# Mutating a minibinder against ribosome recycling factor

Target, ribosome recycling factor from Candidatus Purcelliella pentastirinorum: MFIYFEEIIFMLNDILNKTDNDMKKCFYKFITNISKIRTGRVSTSLLENISVEYYGNVSLLKYISNITVDNNNTLKVSVFDFSIIPIICKAILKSNLGVNPNVIGNNIKIIFPYLTKERKLFLKKILHDETEKNKIIIRNIRRIYNNKLKKLLKNKEINISNERNKKNDIQKLTNKYMKKIQDIYIEKKREI

Starting binder: SKEKIEELERQVKEAQAEDDKYRKEWDKIPYDEDEKEAARLLKKIFQLIKKKAALYKQLAALQ

The site is a largely helical stretch of the target, roughly from E118 to K150, where hydrophobic F122, I126, I136 and I137 lie among charged and polar residues. The binder has 63 residues, so every residue numbered above 100 here belongs to the target. Its first helix presents R23 and W26, a loop carries Y31 toward target R143, and its second helix runs along the site to target F122.

All structures, and the direction of every change in binding, come from computation and have not been checked by experiment. Each variant is built on and compared with the parent sequence, the best design up to that point.

## Variant 1: A to Q at position 39

This mutation in the second helix is predicted to strengthen binding. A39 makes no lasting contact with the target, whereas the longer Q39 hydrogen bonds to N140. Nearby, binder E35 trades its hydrogen bond to N147 for a salt bridge with R143. An amide can both donate and accept hydrogen bonds, so its pairing with the N140 amide plausibly explains the gain. Q39 joins the parent sequence.

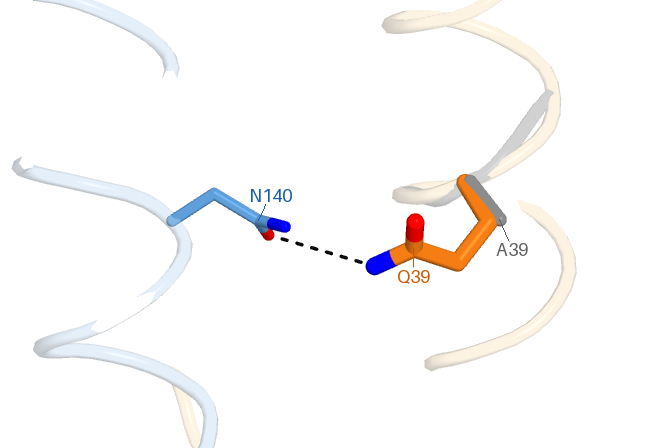
A to Q at position 39 beside target N140, with the old side chain in gray, the new one in orange and the target in blue. Dashes in these pictures mark polar contacts in a single prediction; a bond that most other predictions lack is treated as absent in the text.

## Variant 2: Y to D at position 31, K to Q at position 57

Predicted binding is essentially unchanged. In the loop, Y31 lies against R143, N146, N147 and K150 and hydrogen bonds to K167. The shorter D31 stays against R143 and forms a salt bridge with R142 and a hydrogen bond to N146. In the second helix, Q57 only grazes I126, where K57 rests more fully. Neither mutation is kept.

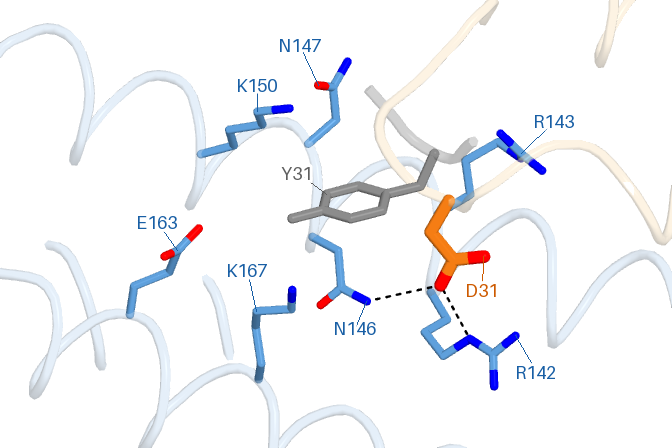
Y to D at position 31, with target R142, R143, N146, N147, K150 and K167.

## Variant 3: Y to D at position 31

Alone, this mutation is also expected to leave binding about the same. D31 again pairs with R142 and N146, while binder E35 loses its salt bridge with R143. An acid suits this basic patch, and its polar contacts may roughly repay the lost aromatic surface. The parent sequence keeps Y31.

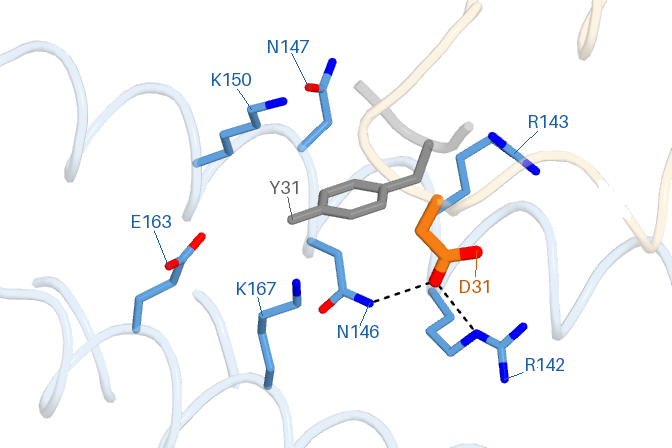
Y to D at position 31 among target residues including R142, R143 and N146.

## Variant 4: W to Y at position 26, A to V at position 60

This variant is expected to be a much weaker binder. W26, in the first helix, covers I136, R139 and N140, but Y26 only skims N140 and R143. Near the end of the second helix, V60 retains the alanine's contacts with R119 and F122 and adds L123. The lost tryptophan surface is the more visible cost, although the pair cannot separate the two effects. Both are dropped.

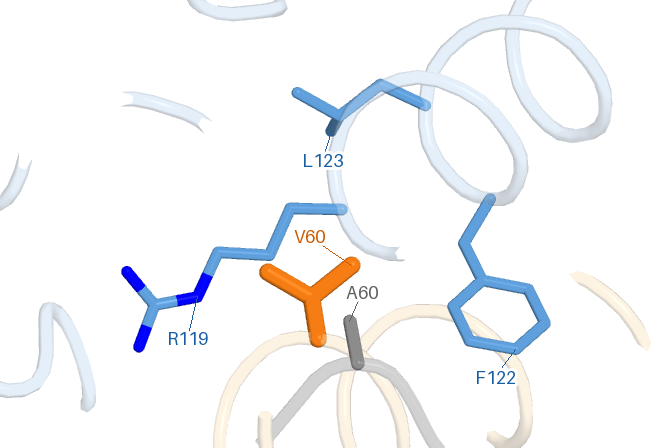
A to V at position 60, with target R119, F122 and L123.

## Variant 5: W to Y at position 26

By itself, this mutation is predicted to weaken binding. Y26 hydrogen bonds to N140 but gives up the contacts with I136 and R139, suggesting that a broad ring is worth more here than a polar bond. The loss is smaller than in variant 4, so V60 seems to add a cost in that combination. W26 stays.

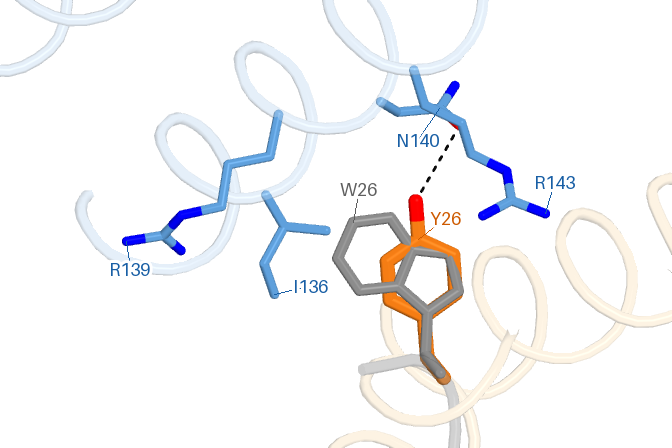
W to Y at position 26, with target I136, R139, N140 and R143.

## Variant 6: E to M at position 35, L to F at position 42

Together, these second-helix mutations are predicted to weaken binding greatly. M35 replaces the salt bridge to R143 with nonpolar contact along R143, I144 and N147, and binder Y31 loses touch with N147 and K150. F42 reaches I136 and I137 as well as N140, the leucine's partner. Removing an acid beside a basic surface may outweigh the added packing, but neither mutation is isolated. The parent sequence stands.

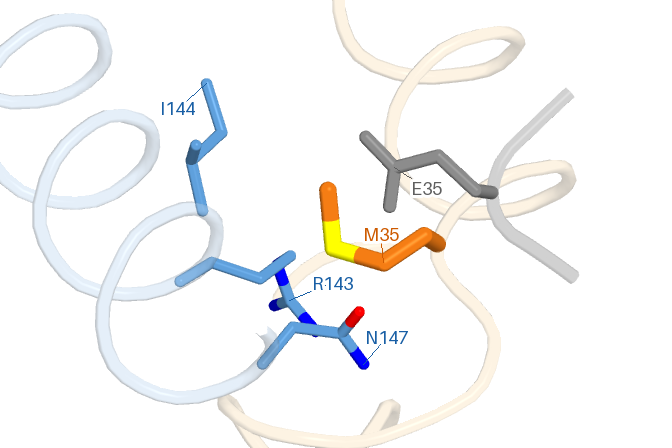
E to M at position 35, with target R143, I144 and N147.

## Variant 7: L to F at position 42, A to I at position 53

The result is expected to be a stronger binder. F42 again extends from N140 onto I136 and I137. Further along the second helix, A53 only brushes I126, whereas I53 lies against D129 and E130. Binder I45 and I49 also gain contact with I136, as R23 and F46 lose it.

The larger side chains probably fill the space between the helices better, though their separate shares are unknown. Since F42 appears here too, M35 becomes the likelier cause of the loss in variant 6. F42 and I53 both enter the parent sequence.

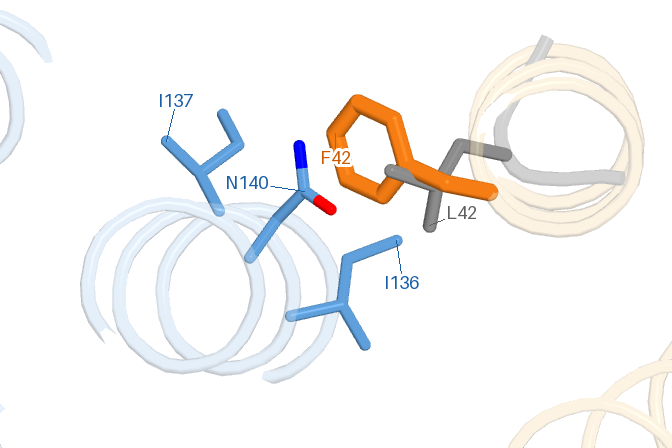
L to F at position 42, with target I136, I137 and N140.

## Variant 8: I to T at position 53, Q to L at position 63

Predicted binding falls sharply. The smaller, more polar T53 loses the close fit against D129 and E130, and binder I49 loses I136. At the binder's C-terminus, L63 keeps F122 but gives up the glutamine's contacts with E118 and R119. Both positions lose contact, so either could be responsible, and neither mutation is retained.

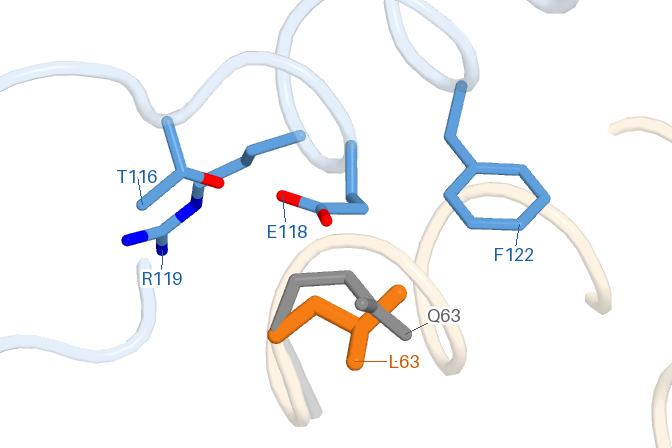
Q to L at position 63, with target T116, E118, R119 and F122.

## Variant 9: I to A at position 29

This loop mutation makes no clear difference to predicted binding. Residue 29 hydrogen bonds to R143 through its backbone, which alanine does just as isoleucine does. The larger side chain therefore appears dispensable, but with nothing gained, the parent sequence keeps I29.

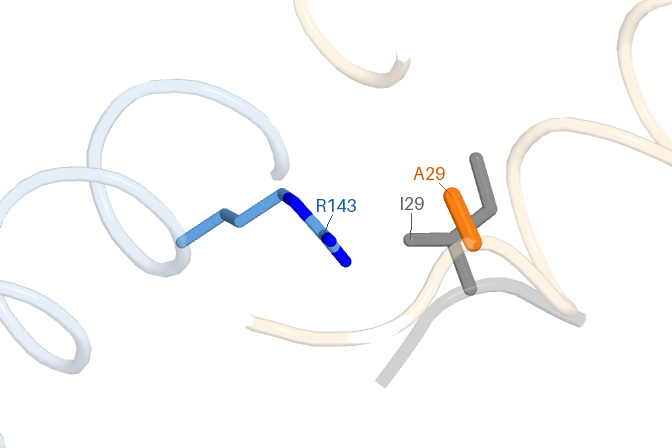
I to A at position 29, next to target R143.

## Variant 10: I to T at position 29, I to E at position 49

This pair is predicted to weaken binding severely. The variant cannot be placed reliably on the target, so its contacts are unknown. In the parent sequence, I49 sits midway along the second helix against D129, K133 and I136. Because position 29 tolerates alanine, suspicion falls on E49, which would put a negative charge near D129 in place of a hydrophobic contact. That remains an inference, and both mutations are discarded.

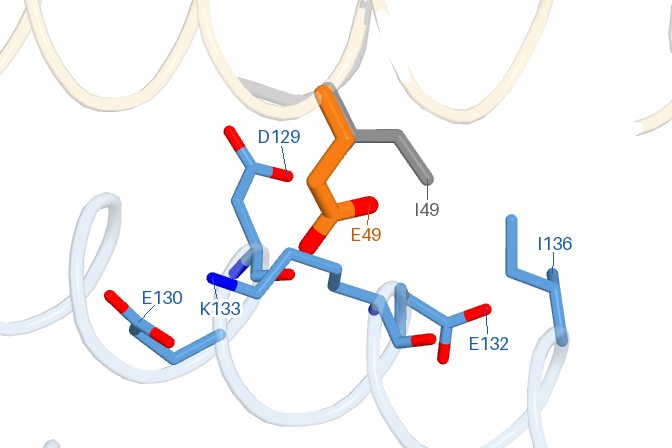
I to E at position 49, with the variant laid onto the parent's pose near target D129, E130, E132, K133 and I136.

## Variant 11: R to Y at position 23, Y to W at position 31

A much weaker binder is expected. In the first helix, Y23 meets K133 and I136 but cannot replace the salt bridge from R23 to E132. In the loop, W31 contacts N140, R143, I144 and N147, where Y31 meets R143 and N146. Binder K52 also loses its salt bridge with D129. The lost charge pairs may matter more than the extra aromatic contact, or the bulkier ring may fit poorly. Neither mutation is carried forward.

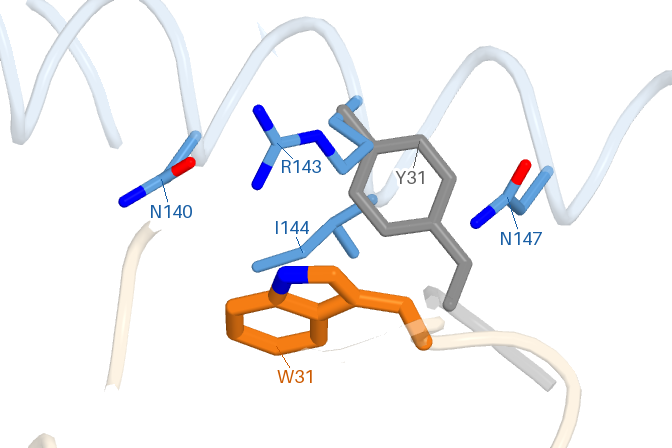
Y to W at position 31, with the old binder laid onto the new pose beside target N140, R143, I144 and N147.

## Variant 12: D to L at position 32, E to K at position 35

These mutations are predicted to weaken binding by a wide margin, and no dependable arrangement of the complex emerges. In the parent sequence, loop residue D32 rests against K150, while E35 only lightly meets R143, I144 and N147. Removing both acids and adding a lysine could repel this basic end of the site, though there are no new contacts to confirm it. Both acids stay.

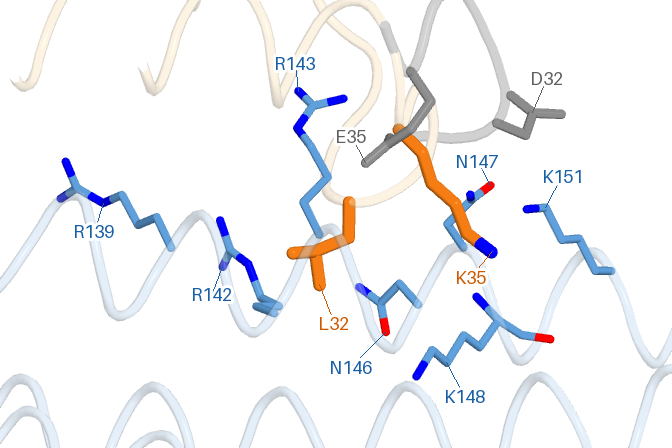
D to L at position 32 and E to K at position 35, laid onto the parent's pose near target residues including R143, N147 and K151.

## Variant 13: Q to K at position 39, F to L at position 42

This variant is expected to bind more weakly. K39 loses the hydrogen bond to N140 and finds no stable partner. L42 keeps N140 but no longer reaches I136 or I137, and binder I45 and I49 lose I136 as R23 and F46 regain it. Either the polar or the hydrophobic loss could account for the decline. Q39 and F42 remain.

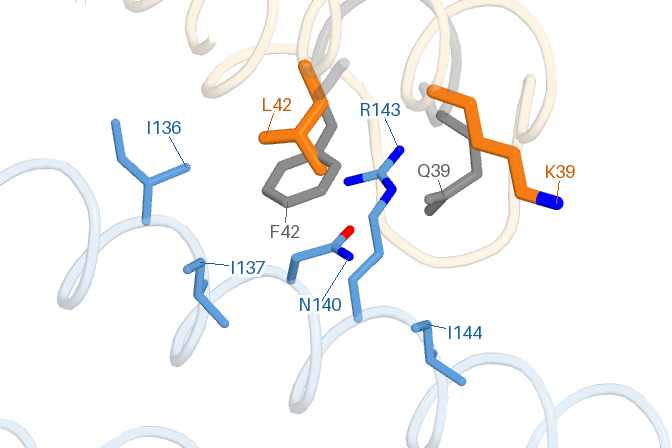
F to L at position 42 and Q to K at position 39, with target I136, I137, N140, R143 and I144.

## Variant 14: Y to A at position 31, F to V at position 42

Removing both rings is predicted to weaken binding. A31 leaves N146 and makes only glancing contact with R143 and N147. V42, like leucine, reaches N140 but misses I136 and I137. The resemblance to variant 13 suggests that position 42 benefits from a large side chain, although A31 may contribute. The parent sequence is unchanged.

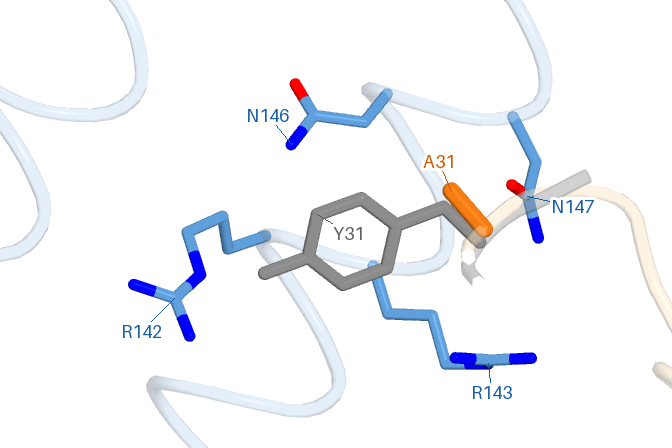
Y to A at position 31, with target R142, R143, N146 and N147.

## Variant 15: I to L at position 29, Q to E at position 39

Predicted binding holds level. E39 exchanges the hydrogen bond to N140 for a salt bridge with R143, while the loop backbone at positions 29 and 30 lets go of that arginine. The new charge pair may offset the lost hydrogen bonds. Neither mutation is adopted.

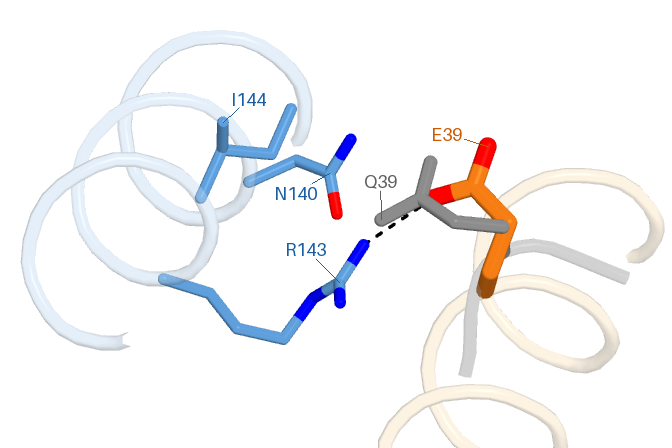
Q to E at position 39, with target N140, R143 and I144.

## Variant 16: K to E at position 50

This charge reversal in the second helix is expected to leave binding much as it is. K50 hardly meets target K133, whereas E50 lies against it and forms a salt bridge. The contacts do not explain the lack of gain, though exposed salt bridges often add little because water competes for both charges. K50 stays.

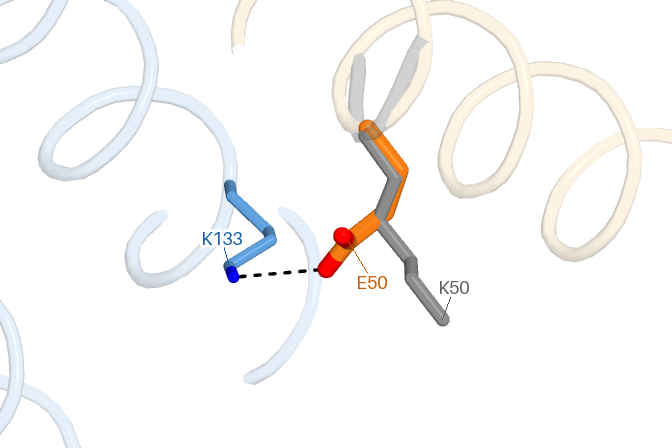
K to E at position 50, beside target K133.

## Variant 17: A to N at position 38, A to V at position 60

The pair is predicted to bind about as well as the parent sequence. Early in the second helix, N38 leans on R143 as the alanine does. V60 trades a backbone hydrogen bond to R119 for contact with R119, F122 and L123, while the loop loses backbone bonds to R143. Gains and losses may cancel, and any cost of V60 suggested by variant 4 seems to depend on context. Both alanines are retained.

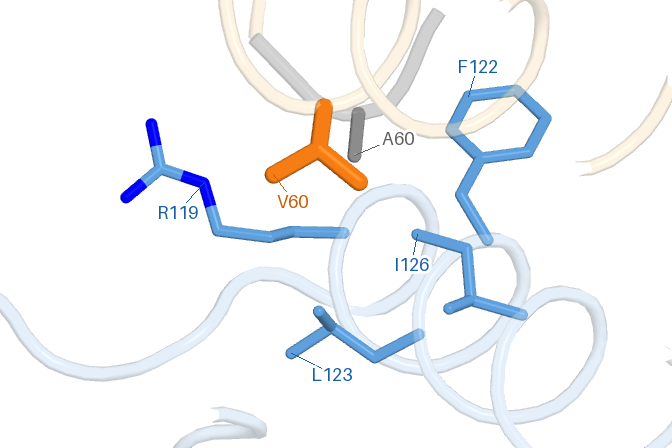
A to V at position 60, with target R119, F122, L123 and I126.

## Variant 18: A to S at position 61

No appreciable change in binding is predicted. A61, at the end of the second helix, is only marginally in reach of R119, and S61 has no consistent target partner. Binder A60 loses its backbone bond to R119, apparently at little cost. The position looks peripheral, and A61 stays.

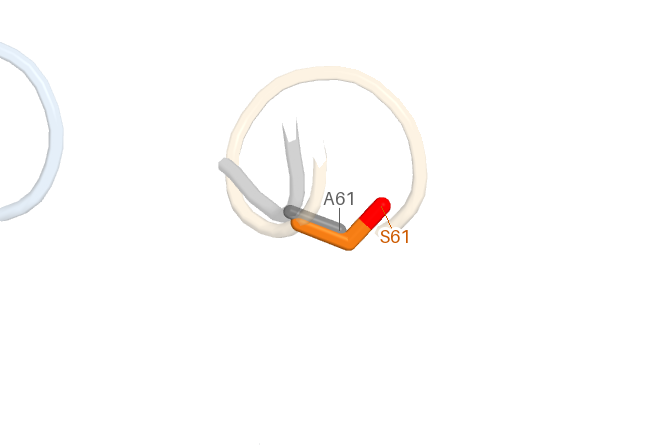
A to S at position 61, with no target residue near enough to be drawn.

## The final design

The best design is variant 7: SKEKIEELERQVKEAQAEDDKYRKEWDKIPYDEDEKEAQRLFKKIFQLIKKKIALYKQLAALQ

It carries A to Q at position 39, L to F at position 42 and A to I at position 53. It is expected to be a much stronger binder than the starting design, and its interface is modelled with confidence.

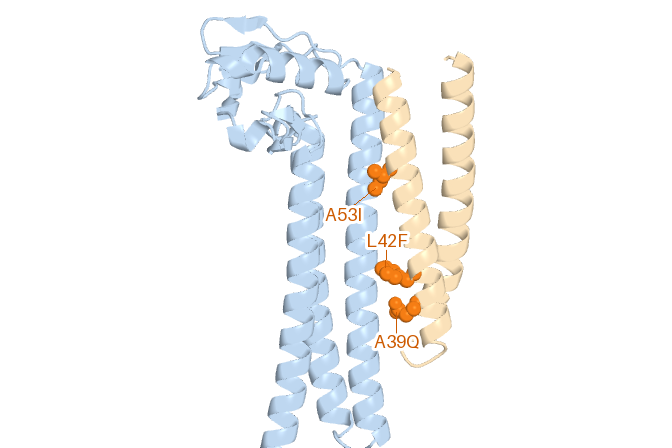
The whole final complex, with the target in pale blue, the binder in pale orange and the side chains that differ from the start as orange spheres.

## What this target wants from a binder

The predictions favor large hydrophobic side chains along the middle of the site: W26 and F42 around target I136, supported by I45, F46 and I49, with I53 beside target D129 and E130. The case for W26 rests on a single mutation, while those for F42, I49 and I53 come from pairs. Y56 and L59 cover target F122, but their importance is untested.

Around this core, the predictions favor matched polar groups. Position 39 suits a glutamine that reaches target N140, with glutamate a possible substitute. Binder R23 and K52 pair with the acidic E132 and D129, while binder D32 and E35 face the basic region around R143 and K150. There is some freedom at the edges, where A29, D31, E50 and S61 are each tolerated without predicted gain.

The changes to avoid, judged mostly from paired mutations, are smaller side chains at 26, 42 or 53, an acid at 49, lysine at 35 or 39, and loss of the native charge at 23 or 35. An added contact alone is no assurance of stronger predicted binding, particularly when it replaces a complementary charge.